# An antibody Fv against a Ruminococcus Smr/MutS family protein

Target sequence: MSSGIIEIDLKGMRTEEAKEAIDQQLSRMSGSDYRLRVFHGLDKGINIRDMIYDEYTYGQHPRIIRVEHGWNGGITELVLKDY

Starting heavy (HC) and light (LC) chains, each numbered sequentially: VH: QVQLVQSGAEVKKPGSSVKVSCKASGGTDSNFRFSWVRQAPGQGLEWMGWINRDDGRTNYAQKFQGRVIITADESSNTAYMELNSLKSEDTAVYYCAKIAYSYDSSSREYDRDILDIWGQGTMVTVSS VL: DIVLTQTPLSLPVSLGDQASISCRSSQSSLNRNGENALHWYLQKPGQSPKLLIYKASNRDSGVPDRFSGSGSGTDFTLKISRVEAEDLGVYFCSQVGRGARYTFGAGTKLELK

The two are predicted to dock like this:
Amino acid sequence: MSSGIIEIDLKGMRTEEAKEAIDQQLSRMSGSDYRLRVFHGLDKGINIRDMIYDEYTYGQHPRIIRVEHGWNGGITELVLKDY
Amino acid sequence: QVQLVQSGAEVKKPGSSVKVSCKASGGTDSNFRFSWVRQAPGQGLEWMGWINRDDGRTNYAQKFQGRVIITADESSNTAYMELNSLKSEDTAVYYCAKIAYSYDSSSREYDRDILDIWGQGTMVTVSS
Amino acid sequence: DIVLTQTPLSLPVSLGDQASISCRSSQSSLNRNGENALHWYLQKPGQSPKLLIYKASNRDSGVPDRFSGSGSGTDFTLKISRVEAEDLGVYFCSQVGRGARYTFGAGTKLELK
Repeated sequence: MSSGIIEIDLKGMRTEEAKEAIDQQLSRMSGSDYRLRVFHGLDKGINIRDMIYDEYTYGQHPRIIRVEHGWNGGITELVLKDY
Repeated sequence: QVQLVQSGAEVKKPGSSVKVSCKASGGTDSNFRFSWVRQAPGQGLEWMGWINRDDGRTNYAQKFQGRVIITADESSNTAYMELNSLKSEDTAVYYCAKIAYSYDSSSREYDRDILDIWGQGTMVTVSS
Repeated sequence: DIVLTQTPLSLPVSLGDQASISCRSSQSSLNRNGENALHWYLQKPGQSPKLLIYKASNRDSGVPDRFSGSGSGTDFTLKISRVEAEDLGVYFCSQVGRGARYTFGAGTKLELK
């Protein structure tokens, strides 16, 4: 059984590439998937974190209900459903 | 504590350009976004745009799109706002401000909406 | 495009009065977590604006408890229980929308009668 949590590693990517990768991953996620966990890292990954907050909050993506901080600063969570 | 220090007042003619600087210093800075907000004499605040210093991303208010260019220099931790084709209506105090990121442990979400630190303002006067 | 409407635009008071300032938004400020992305700033005469209240009701560090914010969705209120001379100035509400774009209300000038 899938965990309903999809993980994606974007460390080292440019912000534009990371946005495309996230959107592509979201389009593939099923109705039973409830969380996309993004590993972006701390150095350049801070830019990816900031982009995620800019682009996926405020109701800007129909499948994302909120954006959360992961267990450390190199991880950001996109929540699709609450359980 | 981070402080924002802006360049000095300027007097400009219509049709010219102005470039105002904003240097961030002091403290440990985990947020590299600079916002620019202006205030015409006796008027309210108008947001002009922001730049994220580290990746160069910008967002401009529609009113200023095509006339404003916001840039940043990472090595000096300085942001710049350039406003072109100046008109008398552009006479204003121009502020830079930094967005505070605050972590809300109850929701596990960053709050990126807050302009926490403001520069002292730069008066730009546009007159013939 | 978010429009913030502040009322009144001018609020004459005597020191010690209670003051109440309204901000109405054309779009809900609620994010999907149920939090209001509406903030209040005070600009004292001759000074830069300073954050006062964030997320509708949370006082910034060092803000006296005579300031309180309330409201949700589109209707917000800032109250000052007993106005002091240091409270005089212009109060702005602010909201952030799509693409991290800011809007400010037109301001409410709190001034002595």

All structures and binding effects here are computed estimates that only experiments could confirm.

## Heavy-chain loops and CDR-L3

The first candidate paired HC D55T in CDR-H2 with LC A100N in CDR-L3. HC Asp55 had rested against target Asn47, and LC Ala100 had grazed target Asp54. The pair was predicted to be damaging. No reliable binding arrangement emerged, so the cause stayed unclear.

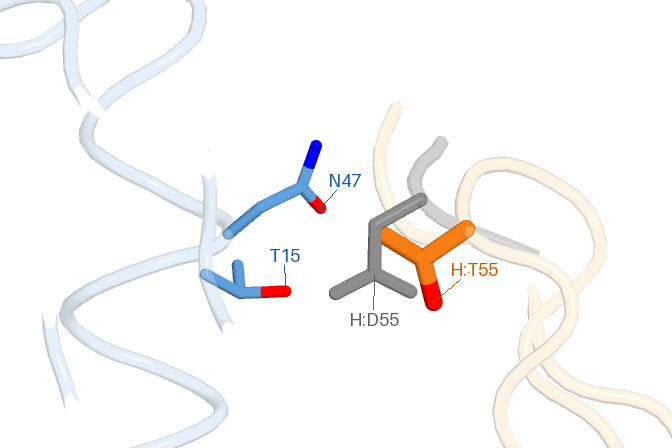
HC D55T near target Thr15 and Asn47, with the old side chain gray, the new one orange and target residues blue. Each close-up shows one of several predicted models, with close polar atoms joined by dashes; the description keeps to bonds found in a majority of the models.

Next came HC D54E, R57K and Y110W with LC G99T. HC Asp54 had brushed target Asn47, while HC Arg57 lay against target Met51 and formed a salt bridge with target Asp54. HC Tyr110 leaned on target Arg49, and the LC Gly99 backbone hydrogen-bonded to target Gln60. This candidate ranked lower and could not be placed with confidence. Bulkier side chains may have crowded the interface.

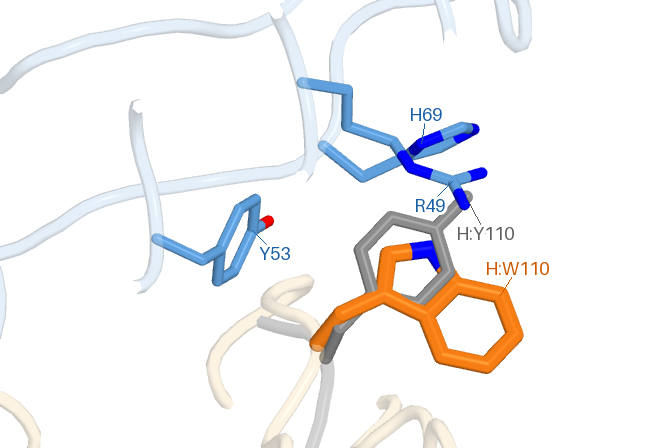
HC Y110W laid onto the earlier pose, beside target Arg49, Tyr53 and His69.

HC R57K was tried again with HC N52M, S107Y and Y110F. Besides the arginine and tyrosine contacts above, HC Asn52 had skimmed target Asp50, and HC Ser107 had no stable partner. The set was predicted to be damaging, again with uncertain placement. Lysine has fewer hydrogen-bonding options than arginine and phenylalanine lacks tyrosine's hydroxyl, but neither effect was isolated.

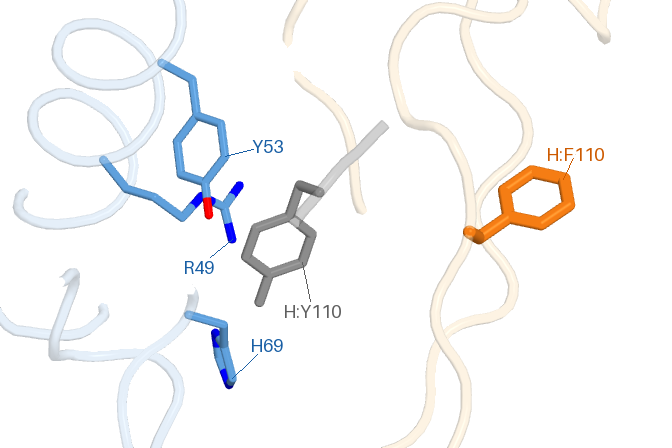
HC Y110F laid onto the earlier pose, near target Arg49, Tyr53 and His69.

LC R98K altered a CDR-L3 residue lying against target Gln60. The swap was predicted to be tolerated, with little change in rank, and the baseline stood. Lysine kept the contact, suggesting that it did not need arginine's guanidinium group.

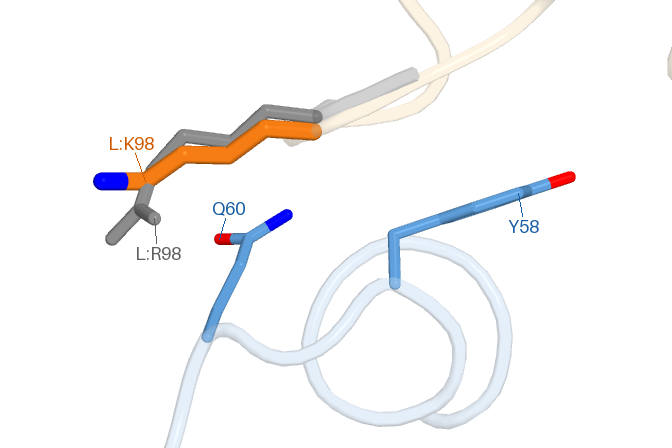
LC R98K with target Tyr58 and Gln60.

## Around target Thr57 and Tyr58

LC R32K in CDR-L1 was combined with LC V96I in CDR-L3. LC Arg32 had nestled against target Ile64 and Ile65, hydrogen-bonding to the Ile64 backbone, while LC Val96 met target Tyr58. The candidate ranked higher and became the baseline.

LC Lys32 lay against target Thr57 and Ile65, paired its backbone with that of Thr57, and hydrogen-bonded to the backbones of target His61 and Ile64. LC Ile96 stayed on Tyr58, and LC Ala100 settled against target Asp54. Lysine's compact amine may have suited those backbone carbonyls, or the larger isoleucine may have covered the aromatic ring better.

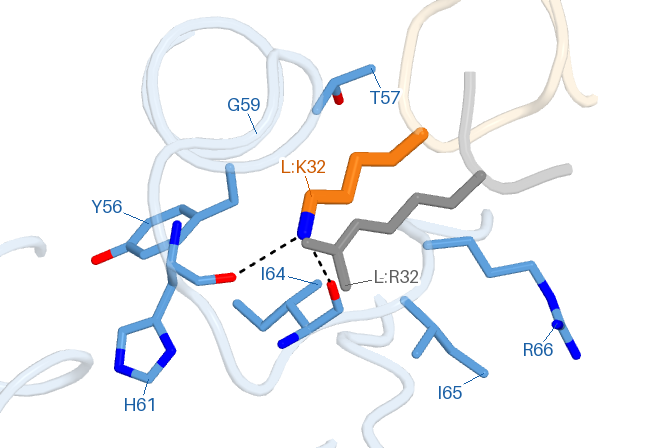
LC R32K among target Thr57, His61, Ile64 and Ile65.

The next candidate carried HC R57Y with LC S29A, N31A and R98A. HC Arg57 still engaged target Met51 and Asp54. LC Ser29 had no lasting contact, LC Asn31 sat against target Thr57 and Tyr58, and LC Arg98 now only grazed target Tyr58 and Gln60. Predicted to be advantageous, all four swaps entered the baseline.

HC Tyr57 gave up the salt bridge but spread across target Thr15, Glu16 and Met51. LC Ala31 kept the asparagine's partners, while LC Ala29 and Ala98 contributed little directly. HC Asp55 gained a hydrogen bond to target Asn47, although HC Arg112 lost its salt bridge to target Asp54. Broad aromatic packing may have outweighed the lost charge pairs, though credit could not be assigned.

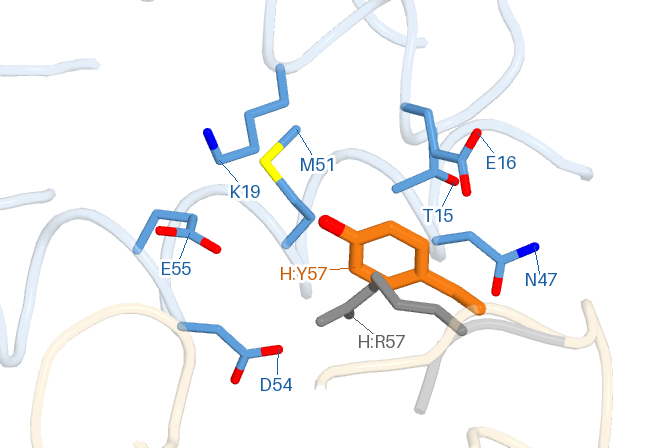
HC R57Y near target Thr15, Glu16, Met51 and Asp54.

HC Y110A and R112G were then joined with LC K32P and A98W. HC Tyr110 now rested on target Tyr53, and HC Arg112 had no steady partner. LC Lys32 held the target's Thr57–Ile65 stretch, and LC Ala98 skimmed target Asp54, Glu55, Tyr58 and Gly59. The candidate ranked far lower, with no dependable fit. Plausible causes included the missing tyrosine ring and proline's lack of a backbone NH.

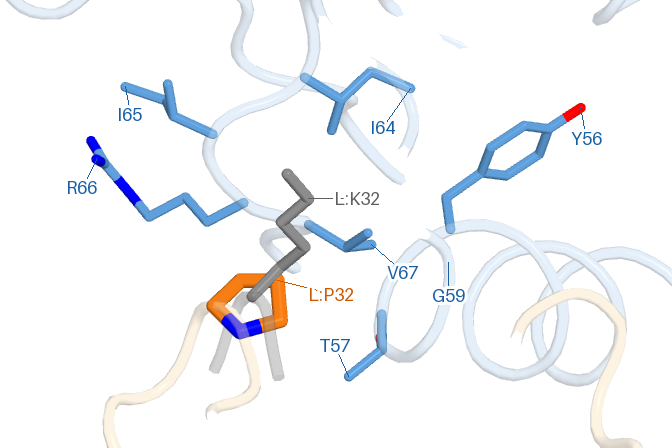
LC K32P laid onto the earlier pose, near target Thr57, Ile64 and Ile65.

Another candidate combined HC Y103V with LC Q27N, G97D and G99L. HC Tyr103 had brushed target His69, and LC Gln27 lay on target Gln60. LC Gly97 grazed target Asp54 and Tyr58, while the LC Gly99 backbone hydrogen-bonded to target Asp54 and Glu55. These swaps were predicted to be severely damaging. The placement was unresolved, but replacing the glycines may have blocked the loop's close approach, and the new aspartate may have repelled the acidic helix.

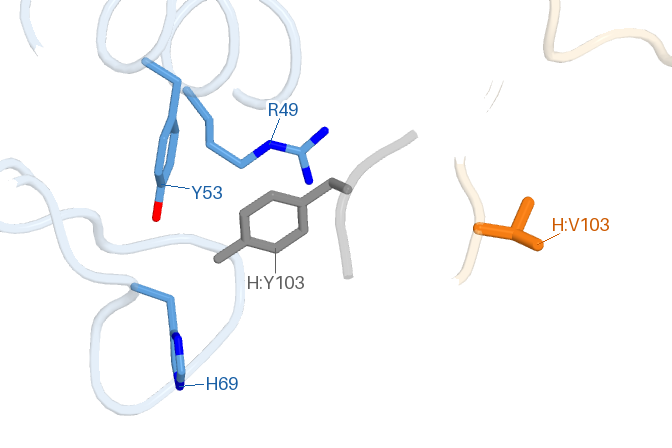
HC Y103V laid onto the earlier pose, by target Arg49, Tyr53 and His69.

LC K32R and I96V restored two starting residues, replacing the lysine beside target Thr57, His61, Ile64 and Ile65 and the isoleucine on target Tyr58. The reversal ranked lower. Arginine reproduced the hydrogen bonds and valine still met Tyr58, so local contacts explained little. Some heavy-chain contacts appeared, while others were lost, including LC Gln27 with target Gln60 and LC Gly99 with target Glu55. The fit may have shifted as a whole.

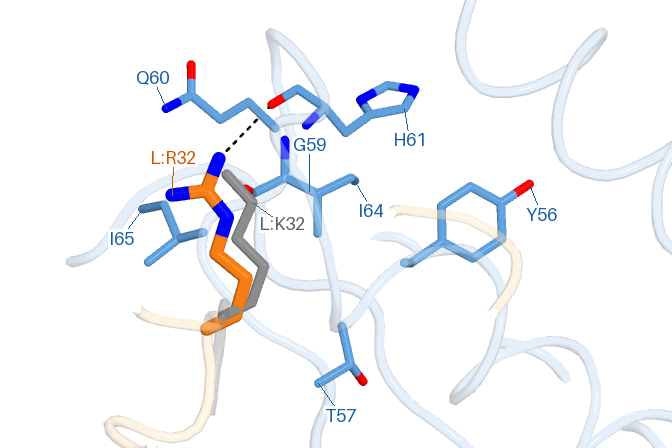
LC K32R beside target Thr57, His61, Ile64 and Ile65.

LC K32N, A37N, G97L and G99P followed. They replaced the same lysine, an alanine against target Tyr58, and both glycines facing the target's Asp54 helix. The prediction was strongly damaging, and no convincing complex formed. Larger residues may have crowded Tyr58, and proline may have disrupted the backbone bonding of LC Gly99.

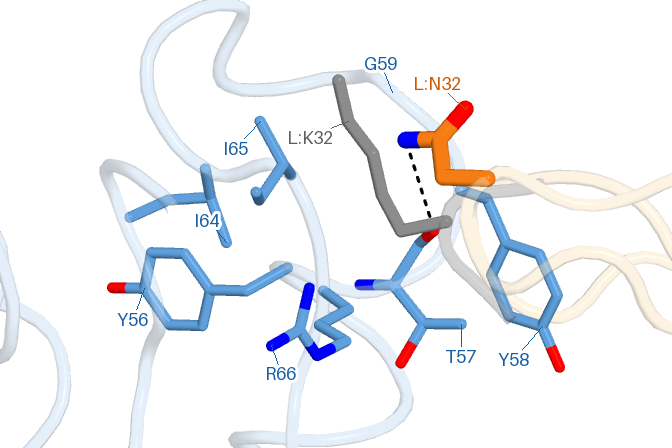
LC K32N near target Thr57, Tyr58, Ile64 and Ile65.

LC Q27N and K32I changed the glutamine on target Gln60 and the lysine bonded to the target His61 and Ile64 backbones. The pair was predicted to be tolerated, ranking about level, and was not adopted. The shorter asparagine lost Gln60. Isoleucine lost the amine's hydrogen bonds but kept the backbone pairing with target Thr57 and lay against target Thr57, Ile65 and Arg66. A positive charge therefore seemed dispensable here.

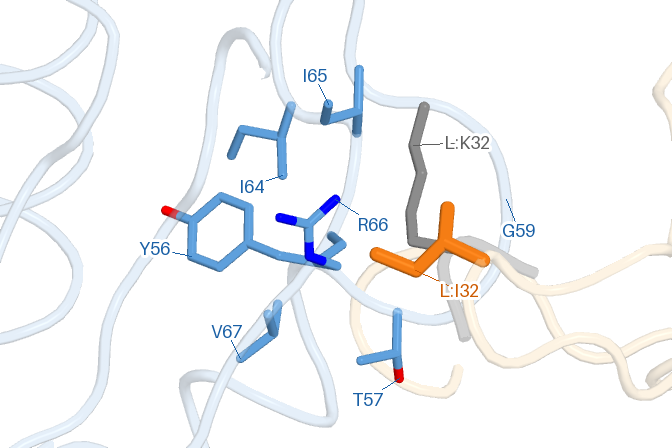
LC K32I against target Thr57, Ile65 and Arg66.

## The heavy-chain side, from target Thr15 to His69

HC Y57V and Y103N were combined with LC G97D. HC Tyr57 had covered target Thr15, Glu16 and Met51, HC Tyr103 had grazed target His69, and LC Gly97 lay near target Asp54 and Tyr58. This candidate ranked much lower and had no trustworthy placement. Lost aromatic surface, an acid near Asp54, or both could have been responsible.

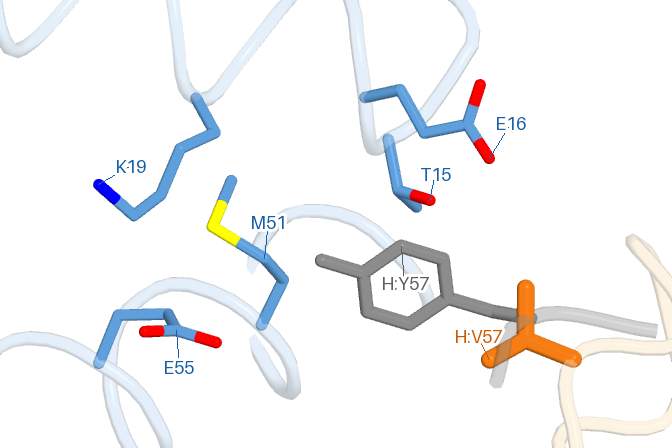
HC Y57V near target Thr15, Glu16 and Met51.

HC R108G removed a CDR-H3 side chain that had no steady contact in the baseline. This lone swap was predicted to be advantageous and was carried forward. The glycine backbone hydrogen-bonded to target Tyr53, HC Tyr110 gained hydrogen bonds to target Asp54 and the Asp50 backbone, and HC Arg112 formed a salt bridge with Asp50. Less bulk and more flexibility probably let the loop settle against the helix.

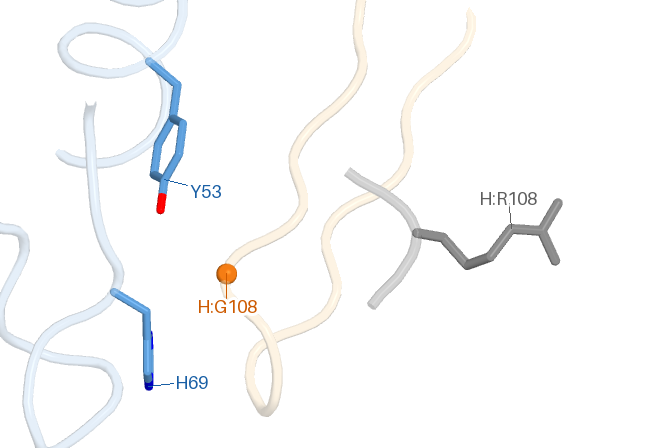
HC R108G near target Tyr53 and His69, with the old binder laid onto the new pose.

In CDR-H2, HC R53P and D55E replaced an arginine with no lasting partner and an aspartate that hydrogen-bonded to target Thr15 and touched target Asn47. The pair ranked lower. Proline made no steady contact, while glutamate reached target Arg14 and bonded to Thr15. HC Tyr101 traded hydrogen bonds with target Arg49 and Asp50 for one with target Asp54, and HC Tyr103 left target Tyr53. Proline may have distorted the loop and its neighbours.

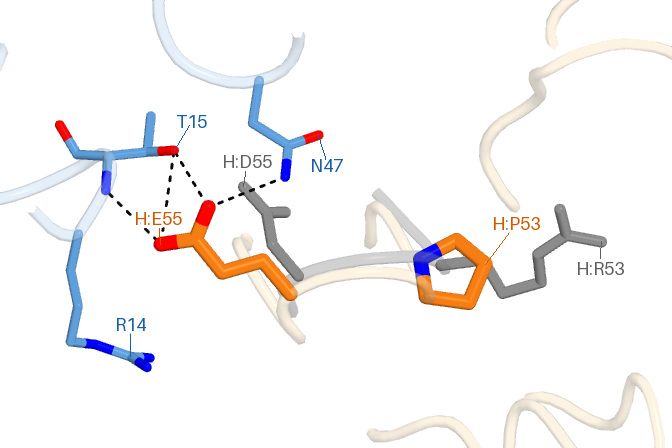
HC D55E and R53P near target Arg14, Thr15 and Asn47.

HC D55E returned with HC D54S and S107T. HC Asp55 held the same Thr15 and Asn47 contacts, HC Asp54 skimmed target Asn47, and HC Ser107 had no stable partner. Ranking higher, this candidate became the baseline.

HC Ser54 made no steady contact and HC Glu55 only brushed Asn47, but the HC Thr107 backbone hydrogen-bonded to target His69. HC Tyr110 bonded to target Arg49 and Asp50, and HC Tyr57 shifted from target Glu16 to Asn47. Since D55E accompanied both a loss and a gain, its partner swaps probably made the difference.

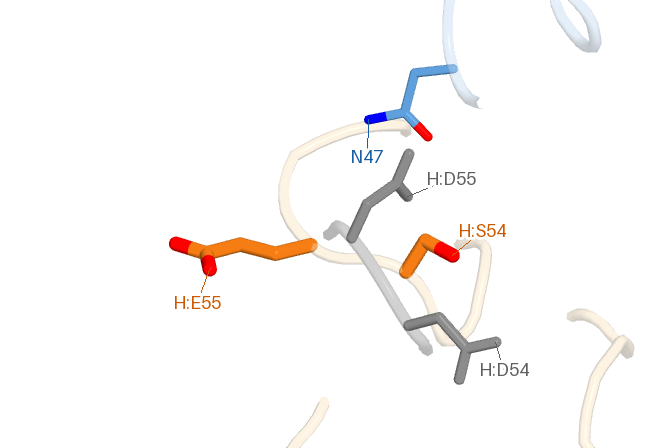
HC D55E and D54S near target Asn47, with the old binder laid onto the new pose.

## What the predictions favor

The best design carried HC D54S, D55E, R57Y, S107T and R108G with LC S29A, N31A, R32K, V96I and R98A. It ranked far higher than the start, with a confidently modelled interface.

Final sequences: VH: QVQLVQSGAEVKKPGSSVKVSCKASGGTDSNFRFSWVRQAPGQGLEWMGWINRSEGYTNYAQKFQGRVIITADESSNTAYMELNSLKSEDTAVYYCAKIAYSYDSSTGEYDRDILDIWGQGTMVTVSS VL: DIVLTQTPLSLPVSLGDQASISCRSSQSALAKNGENALHWYLQKPGQSPKLLIYKASNRDSGVPDRFSGSGSGTDFTLKISRVEAEDLGVYFCSQIGAGARYTFGAGTKLELK

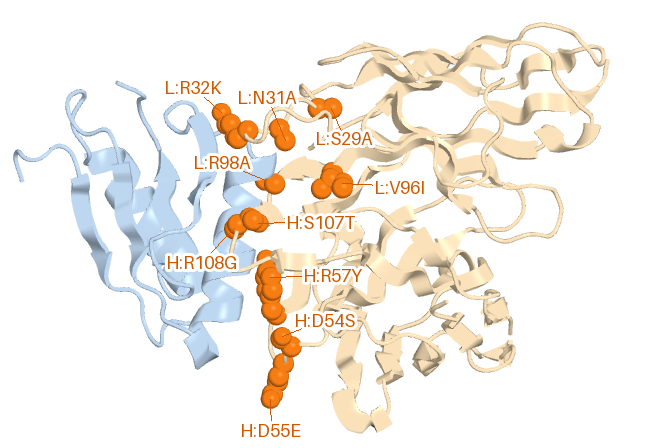
The final complex, with the target pale blue, the binder pale orange and side chains that differ from the start as orange spheres.

The predictions favored tyrosines along the target's Asn47–Tyr58 helix, where rings could pack and hydroxyls could hydrogen-bond. HC Tyr57 covered target Met51, and HC Tyr101, Tyr103 and Tyr110 together engaged target Arg49, Asp50 and Tyr53. HC Arg33 supplied a positive partner for target Asp54, and glycine suited HC position 108.

Target Tyr58 favored compact nonpolar neighbours (LC Ala31, Ala37 and Ile96) and a hydrogen bond from HC Asp113. LC position 32 paired its backbone with target Thr57 and lay against target Ile65, with lysine retained and isoleucine tolerated.

The predictions argued against replacing LC Gly97 or Gly99, removing the heavy-chain tyrosines, or putting proline in the contacting loops. Each of these was tried only alongside other swaps, so their individual costs remained uncertain.